The target is an archaeal thiamine-binding protein domain-containing protein, possibly just one domain of it, and the binder was a 118-residue nanobody (VHH). All structures and binding effects described here were computed, and none was measured.

Target sequence: MIIGEISTAPLDKGVHLHEYVKVAVSAIKNTGVKYKTSAMSTTFEAKDLDELLRVVRDAHNAIINLGSQRVYTIVKIDDRRDVDATMETKLGGL

Starting nanobody: QVQLQESGGGLVQAGGSLRLSCAASGTTYSILIMGWYRQAPGKEREFVATITSSGDTSYADSVKGRFTISRDNAKNTVYLQMNSLKPEDTAVYYCAVYVDTDDYEQYWGQGTQVTVSS

Folding the sequences together gives this model.
Amino acid sequence: MIIGEISTAPLDKGVHLHEYVKVAVSAIKNTGVKYKTSAMSTTFEAKDLDELLRVVRDAHNAIINLGSQRVYTIVKIDDRRDVDATMETKLGGL
Amino acid sequence: QVQLQESGGGLVQAGGSLRLSCAASGTTYSILIMGWYRQAPGKEREFVATITSSGDTSYADSVKGRFTISRDNAKNTVYLQMNSLKPEDTAVYYCAVYVDTDDYEQYWGQGTQVTVSS
Repeated sequence: MIIGEISTAPLDKGVHLHEYVKVAVSAIKNTGVKYKTSAMSTTFEAKDLDELLRVVRDAHNAIINLGSQRVYTIVKIDDRRDVDATMETKLGGL
Repeated sequence: QVQLQESGGGLVQAGGSLRLSCAASGTTYSILIMGWYRQAPGKEREFVATITSSGDTSYADSVKGRFTISRDNAKNTVYLQMNSLKPEDTAVYYCAVYVDTDDYEQYWGQGTQVTVSS
């Protein structure tokens, strides 16, 4: 699996962002990927880069579809080609 | 299962007004976001307006100043007051809600027709 991390939020909605972030997490869930939401971001597993980018697009677009006119999204991609990584194996027994 | 019941659509002359309503039932969870979308024949569904549980509102540029979204949290009901209607507003209007569950689910109404004659 490729490990992705996404943080996405509207820039045009002031301080009340929680509802928008929850909708973006719902969009990630609806892709069917294994995910975990933390305080700053959502980490997920994708089978390939195409699936990873689709998850990113769906989460980003979910906020646009609520009427946001400016969405800021940060993505990290960890694509290990030497092993079949998971979120659990990435933690390495920490 | 969340069920959405829309009402208030119809035929109206340009410059007229309509008020759409959508009542959500079948959940004890809070509804995070309620909104209205529309689809004209041969076009993609488009955003019209949303309102969050905290009262934050968003409008498409094409409806700003003419449409007002509001919600009654006690009734789990969202409203769209549509003033100064134009023929371009003719569409099927869909209610949508996001429910605050562990599953973060979105639900859609069946739609109500709004027809604005010139």

The site consisted of the target's helical residues Glu19, Tyr20, Lys22, Val23, Ser26, Lys29, Asn65 and Leu66, plus Lys13, Gly67 and Gln69 in loops. Numbering is sequential along each chain rather than by an antibody scheme. Every mutation was in the nanobody, and each mutant was built on and compared with the reference, meaning the best design so far.

The first mutant combined p.Ser54His and p.Thr57Tyr in CDR2 and was predicted to be deleterious. Ser54 had hydrogen-bonded to the target's Glu19, while Thr57 only grazed its Lys13. The mutant could not be docked with confidence. Crowding by the larger rings is plausible, but neither can be blamed individually.

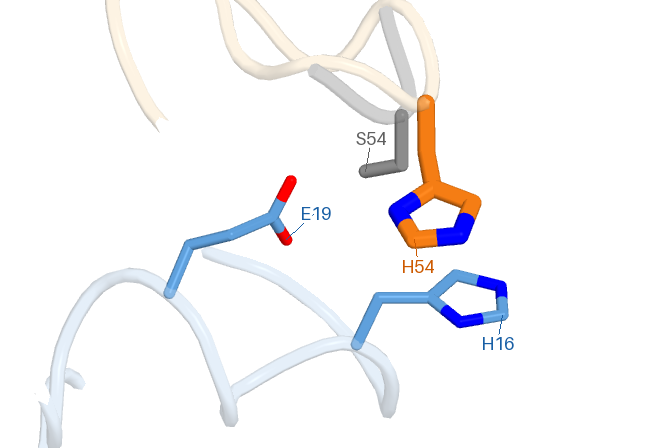
The p.Ser54His mutation near the target's His16 and Glu19, with the old side chain in gray, the new one in orange and target residues in blue. These views use one predicted model apiece and draw its polar contacts as dashes; the text follows the consensus of the predictions, so the two can differ.

In CDR3, p.Tyr98Leu scored far below the reference. Tyr98 had rested against the target's Val23 and Leu66, and with leucine no reliable binding mode emerged. Hydrophobicity alone was apparently not enough for this patch.

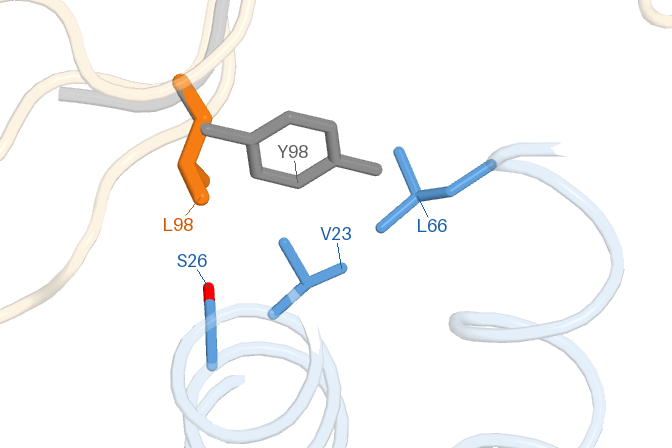
The p.Tyr98Leu mutation with the target's Val23, Ser26 and Leu66.

Also in CDR3, p.Thr101Asp was predicted to be beneficial and became the reference. Neither residue made steady contact with the target, and the nanobody's Tyr104 lost its packing against the target's Ser26, so the contacts did not explain the gain. Extra negative charge might have suited a helix carrying Lys22 and Lys29.

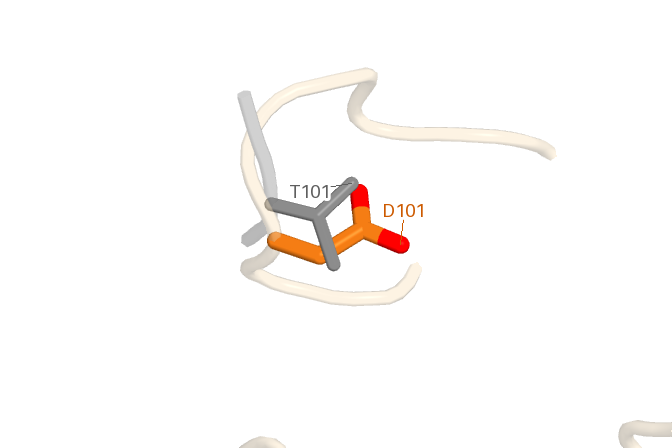
The p.Thr101Asp mutation, with no target residue close enough to draw.

The CDR3 mutation p.Glu105Gln was predicted to be neutral and was not kept. Both side chains merely brushed the target's Ser26 and Asn30, suggesting that this peripheral position did not need its charge.

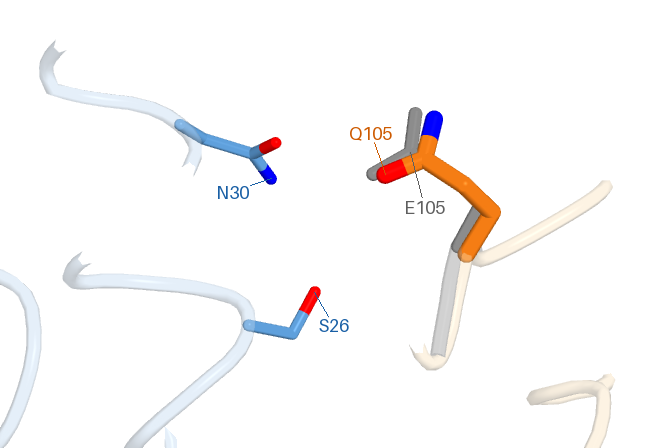
The p.Glu105Gln mutation beside the target's Ser26 and Asn30.

Pairing p.Asp101Gly with p.Glu105Arg gave a mutant less likely to bind, by the model. Position 101 still had no steady partner, Arg105 lost the glutamate's light contacts, and the nanobody's Asp103 stopped packing against the target's Lys29. A more positive CDR3 may have suited the target's lysines poorly, though glycine could also have loosened the loop.

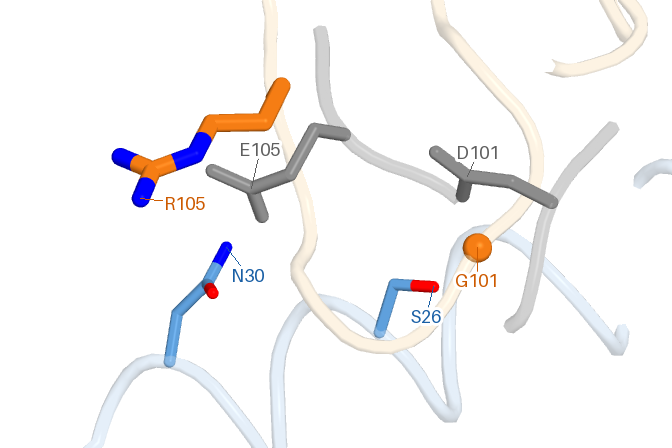
The p.Glu105Arg and p.Asp101Gly mutations, with the target's Ser26 and Asn30.

The combination of p.Ser53Tyr in CDR2 and p.Asp103Tyr in CDR3 scored below the reference. Tyr53 held the target's Glu19 only through a backbone hydrogen bond. Tyr103 still lay against the target's Lys29, but without the aspartate's salt bridge or the backbone bond to Ser26. Either change could have outweighed a new backbone bond between the nanobody's Thr57 and the target's Lys13.

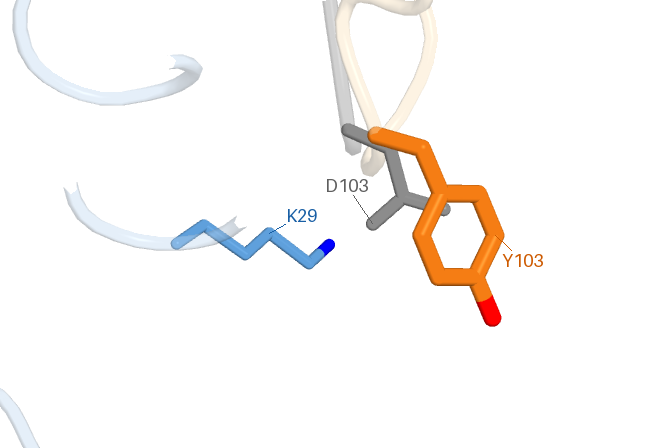
The p.Asp103Tyr mutation next to the target's Lys29.

With p.Ser54Gly, the nanobody was more likely to bind, by the model, and this mutant became the reference. Glycine gave up the serine's hydrogen bonds to the target's Glu19, and the nanobody's Thr52 lost its bond there too. However, Ile33 in CDR1 gained a backbone bond to Glu19 and packing against the target's Tyr20. Removing the side chain may have let the loops settle better, consistent with the earlier result for the histidine-containing mutant.

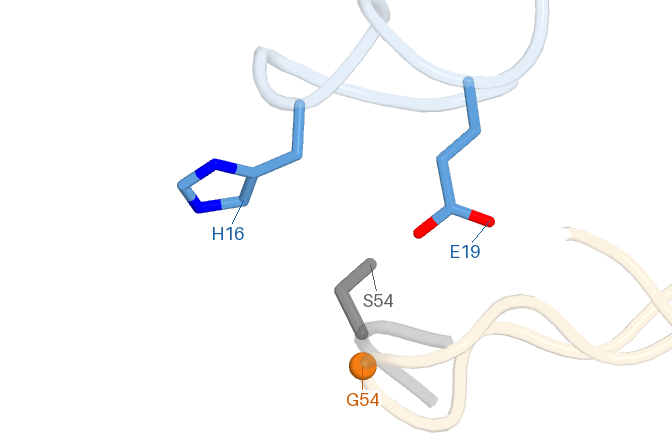
The p.Ser54Gly mutation near the target's His16 and Glu19.

Next, p.Leu32Ser in CDR1 with p.Tyr104Phe in CDR3 scored above the reference and replaced it. Leu32 had pressed against the target's charged Glu19 and Lys22, whereas serine hydrogen-bonded to Glu19. Phe104 kept the tyrosine's contact with the target's Lys22 and backbone bond to Ser26, while packing on Val23 and Ser26 instead of Val25. The nanobody's Ile33 and Asp56 lost hydrogen bonds to the target's Glu19 and Tyr20, respectively. This mutant alone could not apportion the credit.

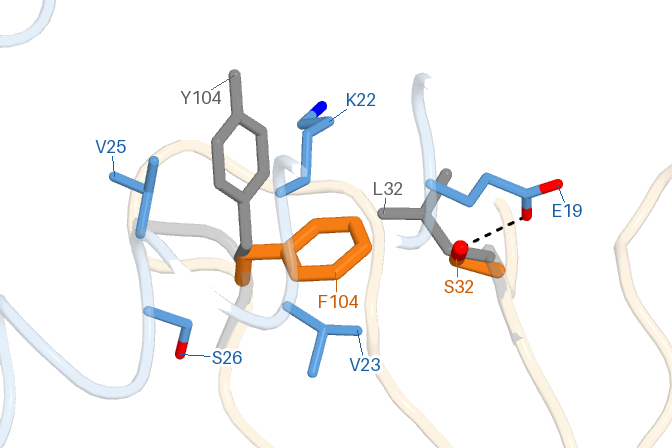
The p.Tyr104Phe and p.Leu32Ser mutations with the target's Glu19, Lys22, Val23, Val25 and Ser26.

In CDR2, p.Ser58Arg was predicted to be strongly deleterious. Serine had hydrogen-bonded to the target's Lys13 and sat against Gly67. Arginine formed a salt bridge with the target's Asp12, hydrogen-bonded to Tyr20 and packed along Lys13, Gly67 and Ser68. These contacts did not account for the drop, but trading the Lys13 bond for a bulky positive group beside that lysine may have been costly.

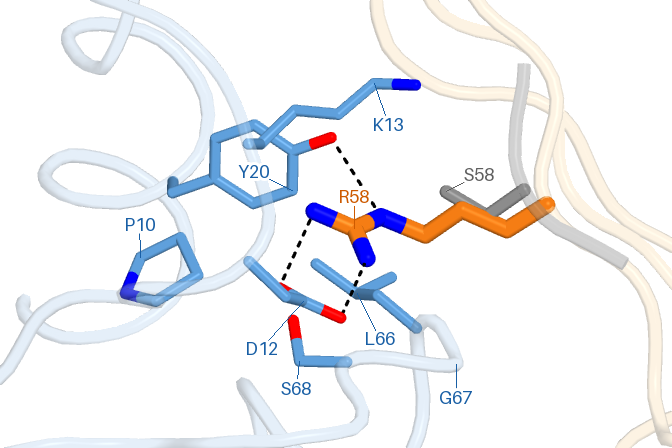
The p.Ser58Arg mutation among target residues including Asp12, Lys13, Tyr20, Gly67 and Ser68.

The p.Phe104Thr mutant scored below the reference. Threonine retained the backbone bond to the target's Ser26 and the contact with Lys22, but no longer packed against Val23 or Ser26. It was probably too small to cover the helix as a ring did.

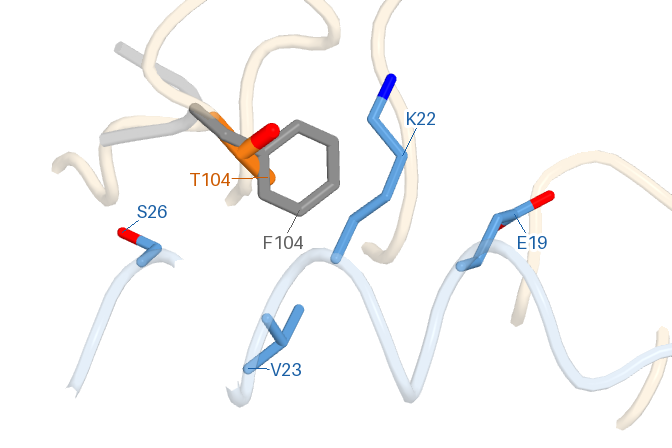
The p.Phe104Thr mutation facing the target's Glu19, Lys22, Val23 and Ser26.

By the model, p.Ser53Asp made binding less likely. The backbone bond to the target's Glu19 survived, but the serine's side-chain bond did not, and a carboxylate is a poor partner for glutamate. Elsewhere, the nanobody's Asp56 regained its bond to the target's Tyr20, while Phe104 lost packing on Ser26.

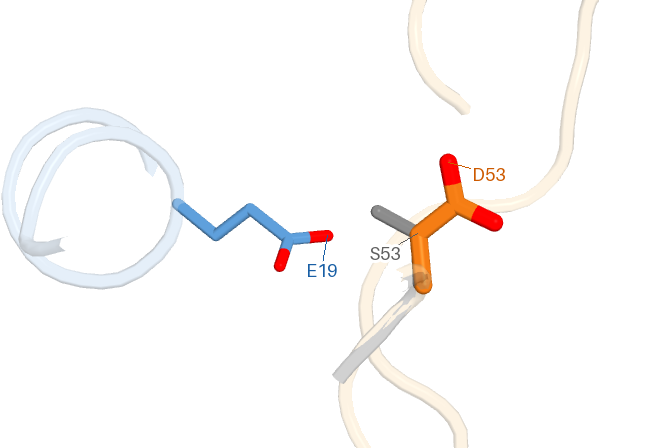
The p.Ser53Asp mutation beside the target's Glu19.

Back in CDR3, p.Tyr98Met fell far below the reference in the predictions. Methionine touched the target's Val23 just as tyrosine did, so the contacts offered no explanation. Taken with leucine, the result hinted that shape or rigidity mattered.

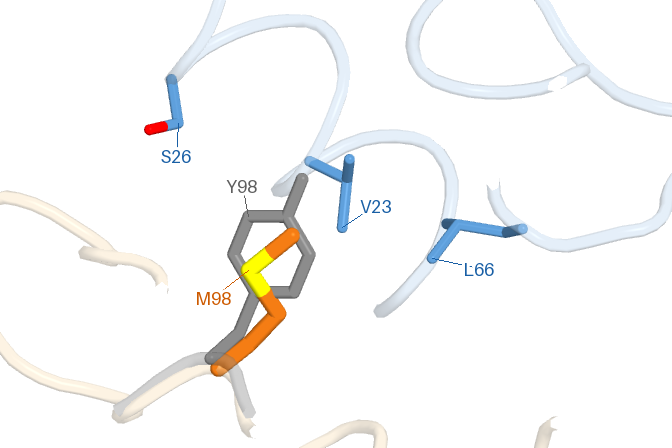
The p.Tyr98Met mutation with the target's Val23, Ser26 and Leu66.

At the same position, p.Tyr98Phe was predicted to be neutral, and tyrosine stayed. Phenylalanine preserved the packing on the target's Val23. Together, these substitutions suggested that the aromatic ring was important and its hydroxyl dispensable.

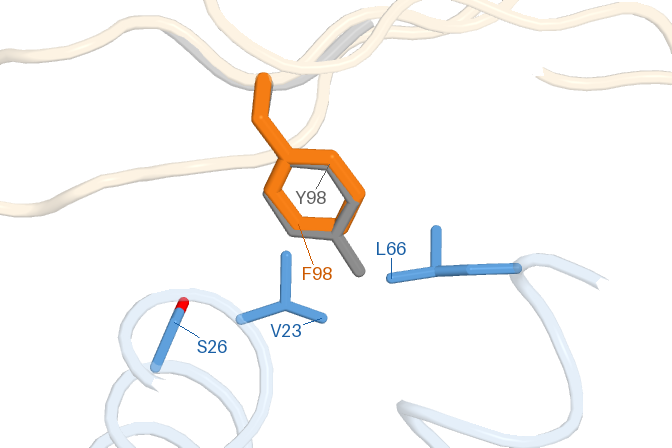
The p.Tyr98Phe mutation with the target's Val23, Ser26 and Leu66.

The reversion p.Ser32Leu was predicted to be strongly deleterious. Leucine again lay against the target's Glu19 and Lys22, replacing the serine's hydrogen bond. The nanobody's Ile33 and Phe104 lost packing on the target's Tyr20 and Val23, respectively, and contacts gained by its Thr52, Asp56 and Tyr98 did not compensate. Because Phe104 remained, this isolated the value of Ser32, probably as a small polar partner for a charged surface.

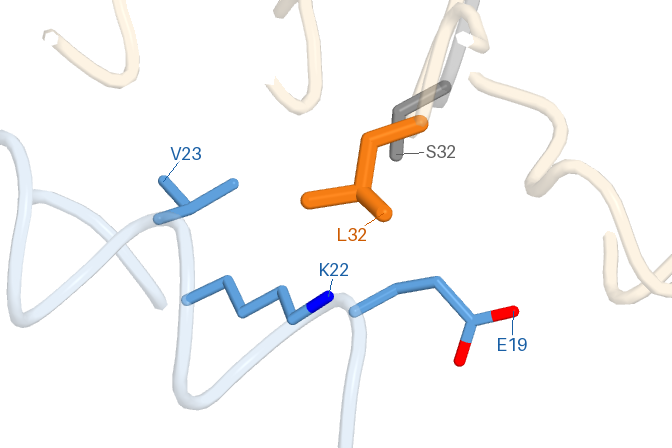
The p.Ser32Leu mutation near the target's Glu19, Lys22 and Val23.

Combining p.Ser53Asp with p.Ser58Ala made binding much less likely, by the model. Asp53 placed its negative charge near the target's Glu19, alanine could not hydrogen-bond to the target's Lys13, and the nanobody's Ile33 lost packing on Tyr20 of the target. The drop exceeded that for p.Ser53Asp alone, suggesting that the Ser58 hydroxyl contributed.

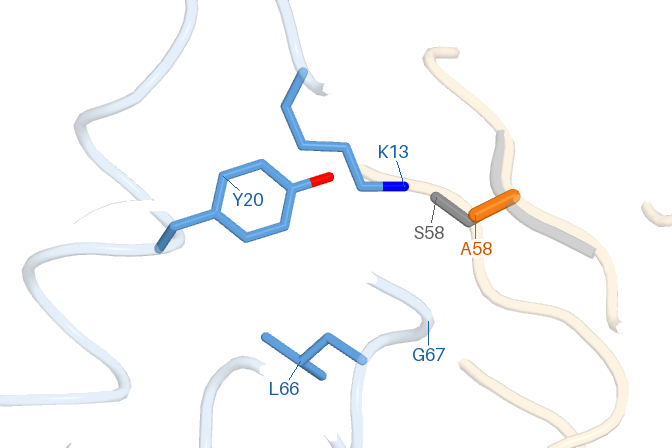
The p.Ser58Ala mutation with the target's Lys13, Tyr20, Leu66 and Gly67.

In CDR3, p.Asp100Glu scored level with the reference and was not adopted. The salt bridge to the target's Lys22 persisted, although the longer acid approached the target's Glu19 and the nanobody's Phe104 lost packing on Ser26. Charge seemed to matter more than length here.

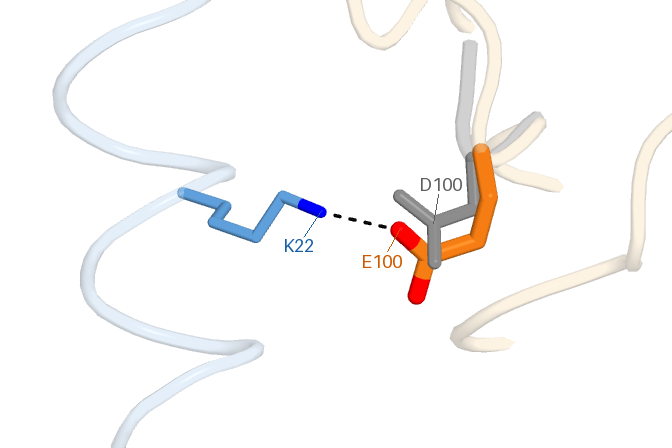
The p.Asp100Glu mutation beside the target's Lys22.

The best design overall carried p.Leu32Ser, p.Ser54Gly, p.Thr101Asp and p.Tyr104Phe. It scored far above the starting nanobody, with a confidently predicted interface.

Final nanobody: QVQLQESGGGLVQAGGSLRLSCAASGTTYSISIMGWYRQAPGKEREFVATITSGGDTSYADSVKGRFTISRDNAKNTVYLQMNSLKPEDTAVYYCAVYVDDDDFEQYWGQGTQVTVSS

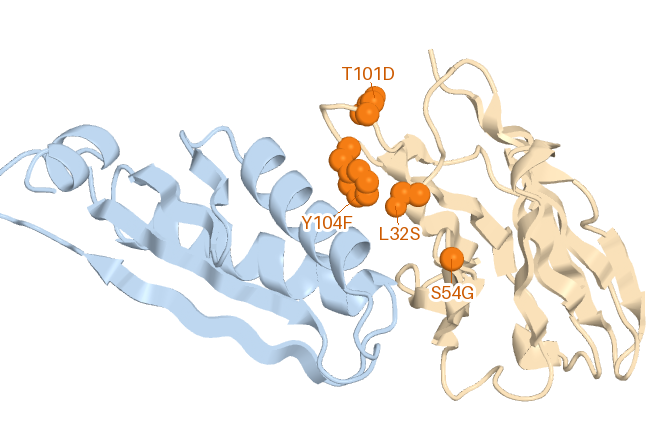
The final complex, with the target in pale blue, the nanobody in pale orange and the side chains that differ from the start as orange spheres.

For this target, the predictions favored small polar residues opposite its Glu19 and Lys13, namely serines at nanobody positions 32, 53 and 58, together with glycine at 54. They favored aromatic rings at 98 and 104 over the target's Val23, and acids at 100 and 103 paired with its Lys22 and Lys29. Asp101 helped without direct contact. The nanobody's Ile33, Tyr37, Phe47, Thr50, Thr52 and Asp61 completed the interface around the target's Tyr20 and Asn65 to Gln69, but were never varied.

The predictions argued against leucine at 32, an acid at 53, arginine at 58 and non-aromatic side chains at 98 or 104. Less certainly, since those mutations came in pairs, they also disfavored bulky rings in CDR2 and a more positive CDR3.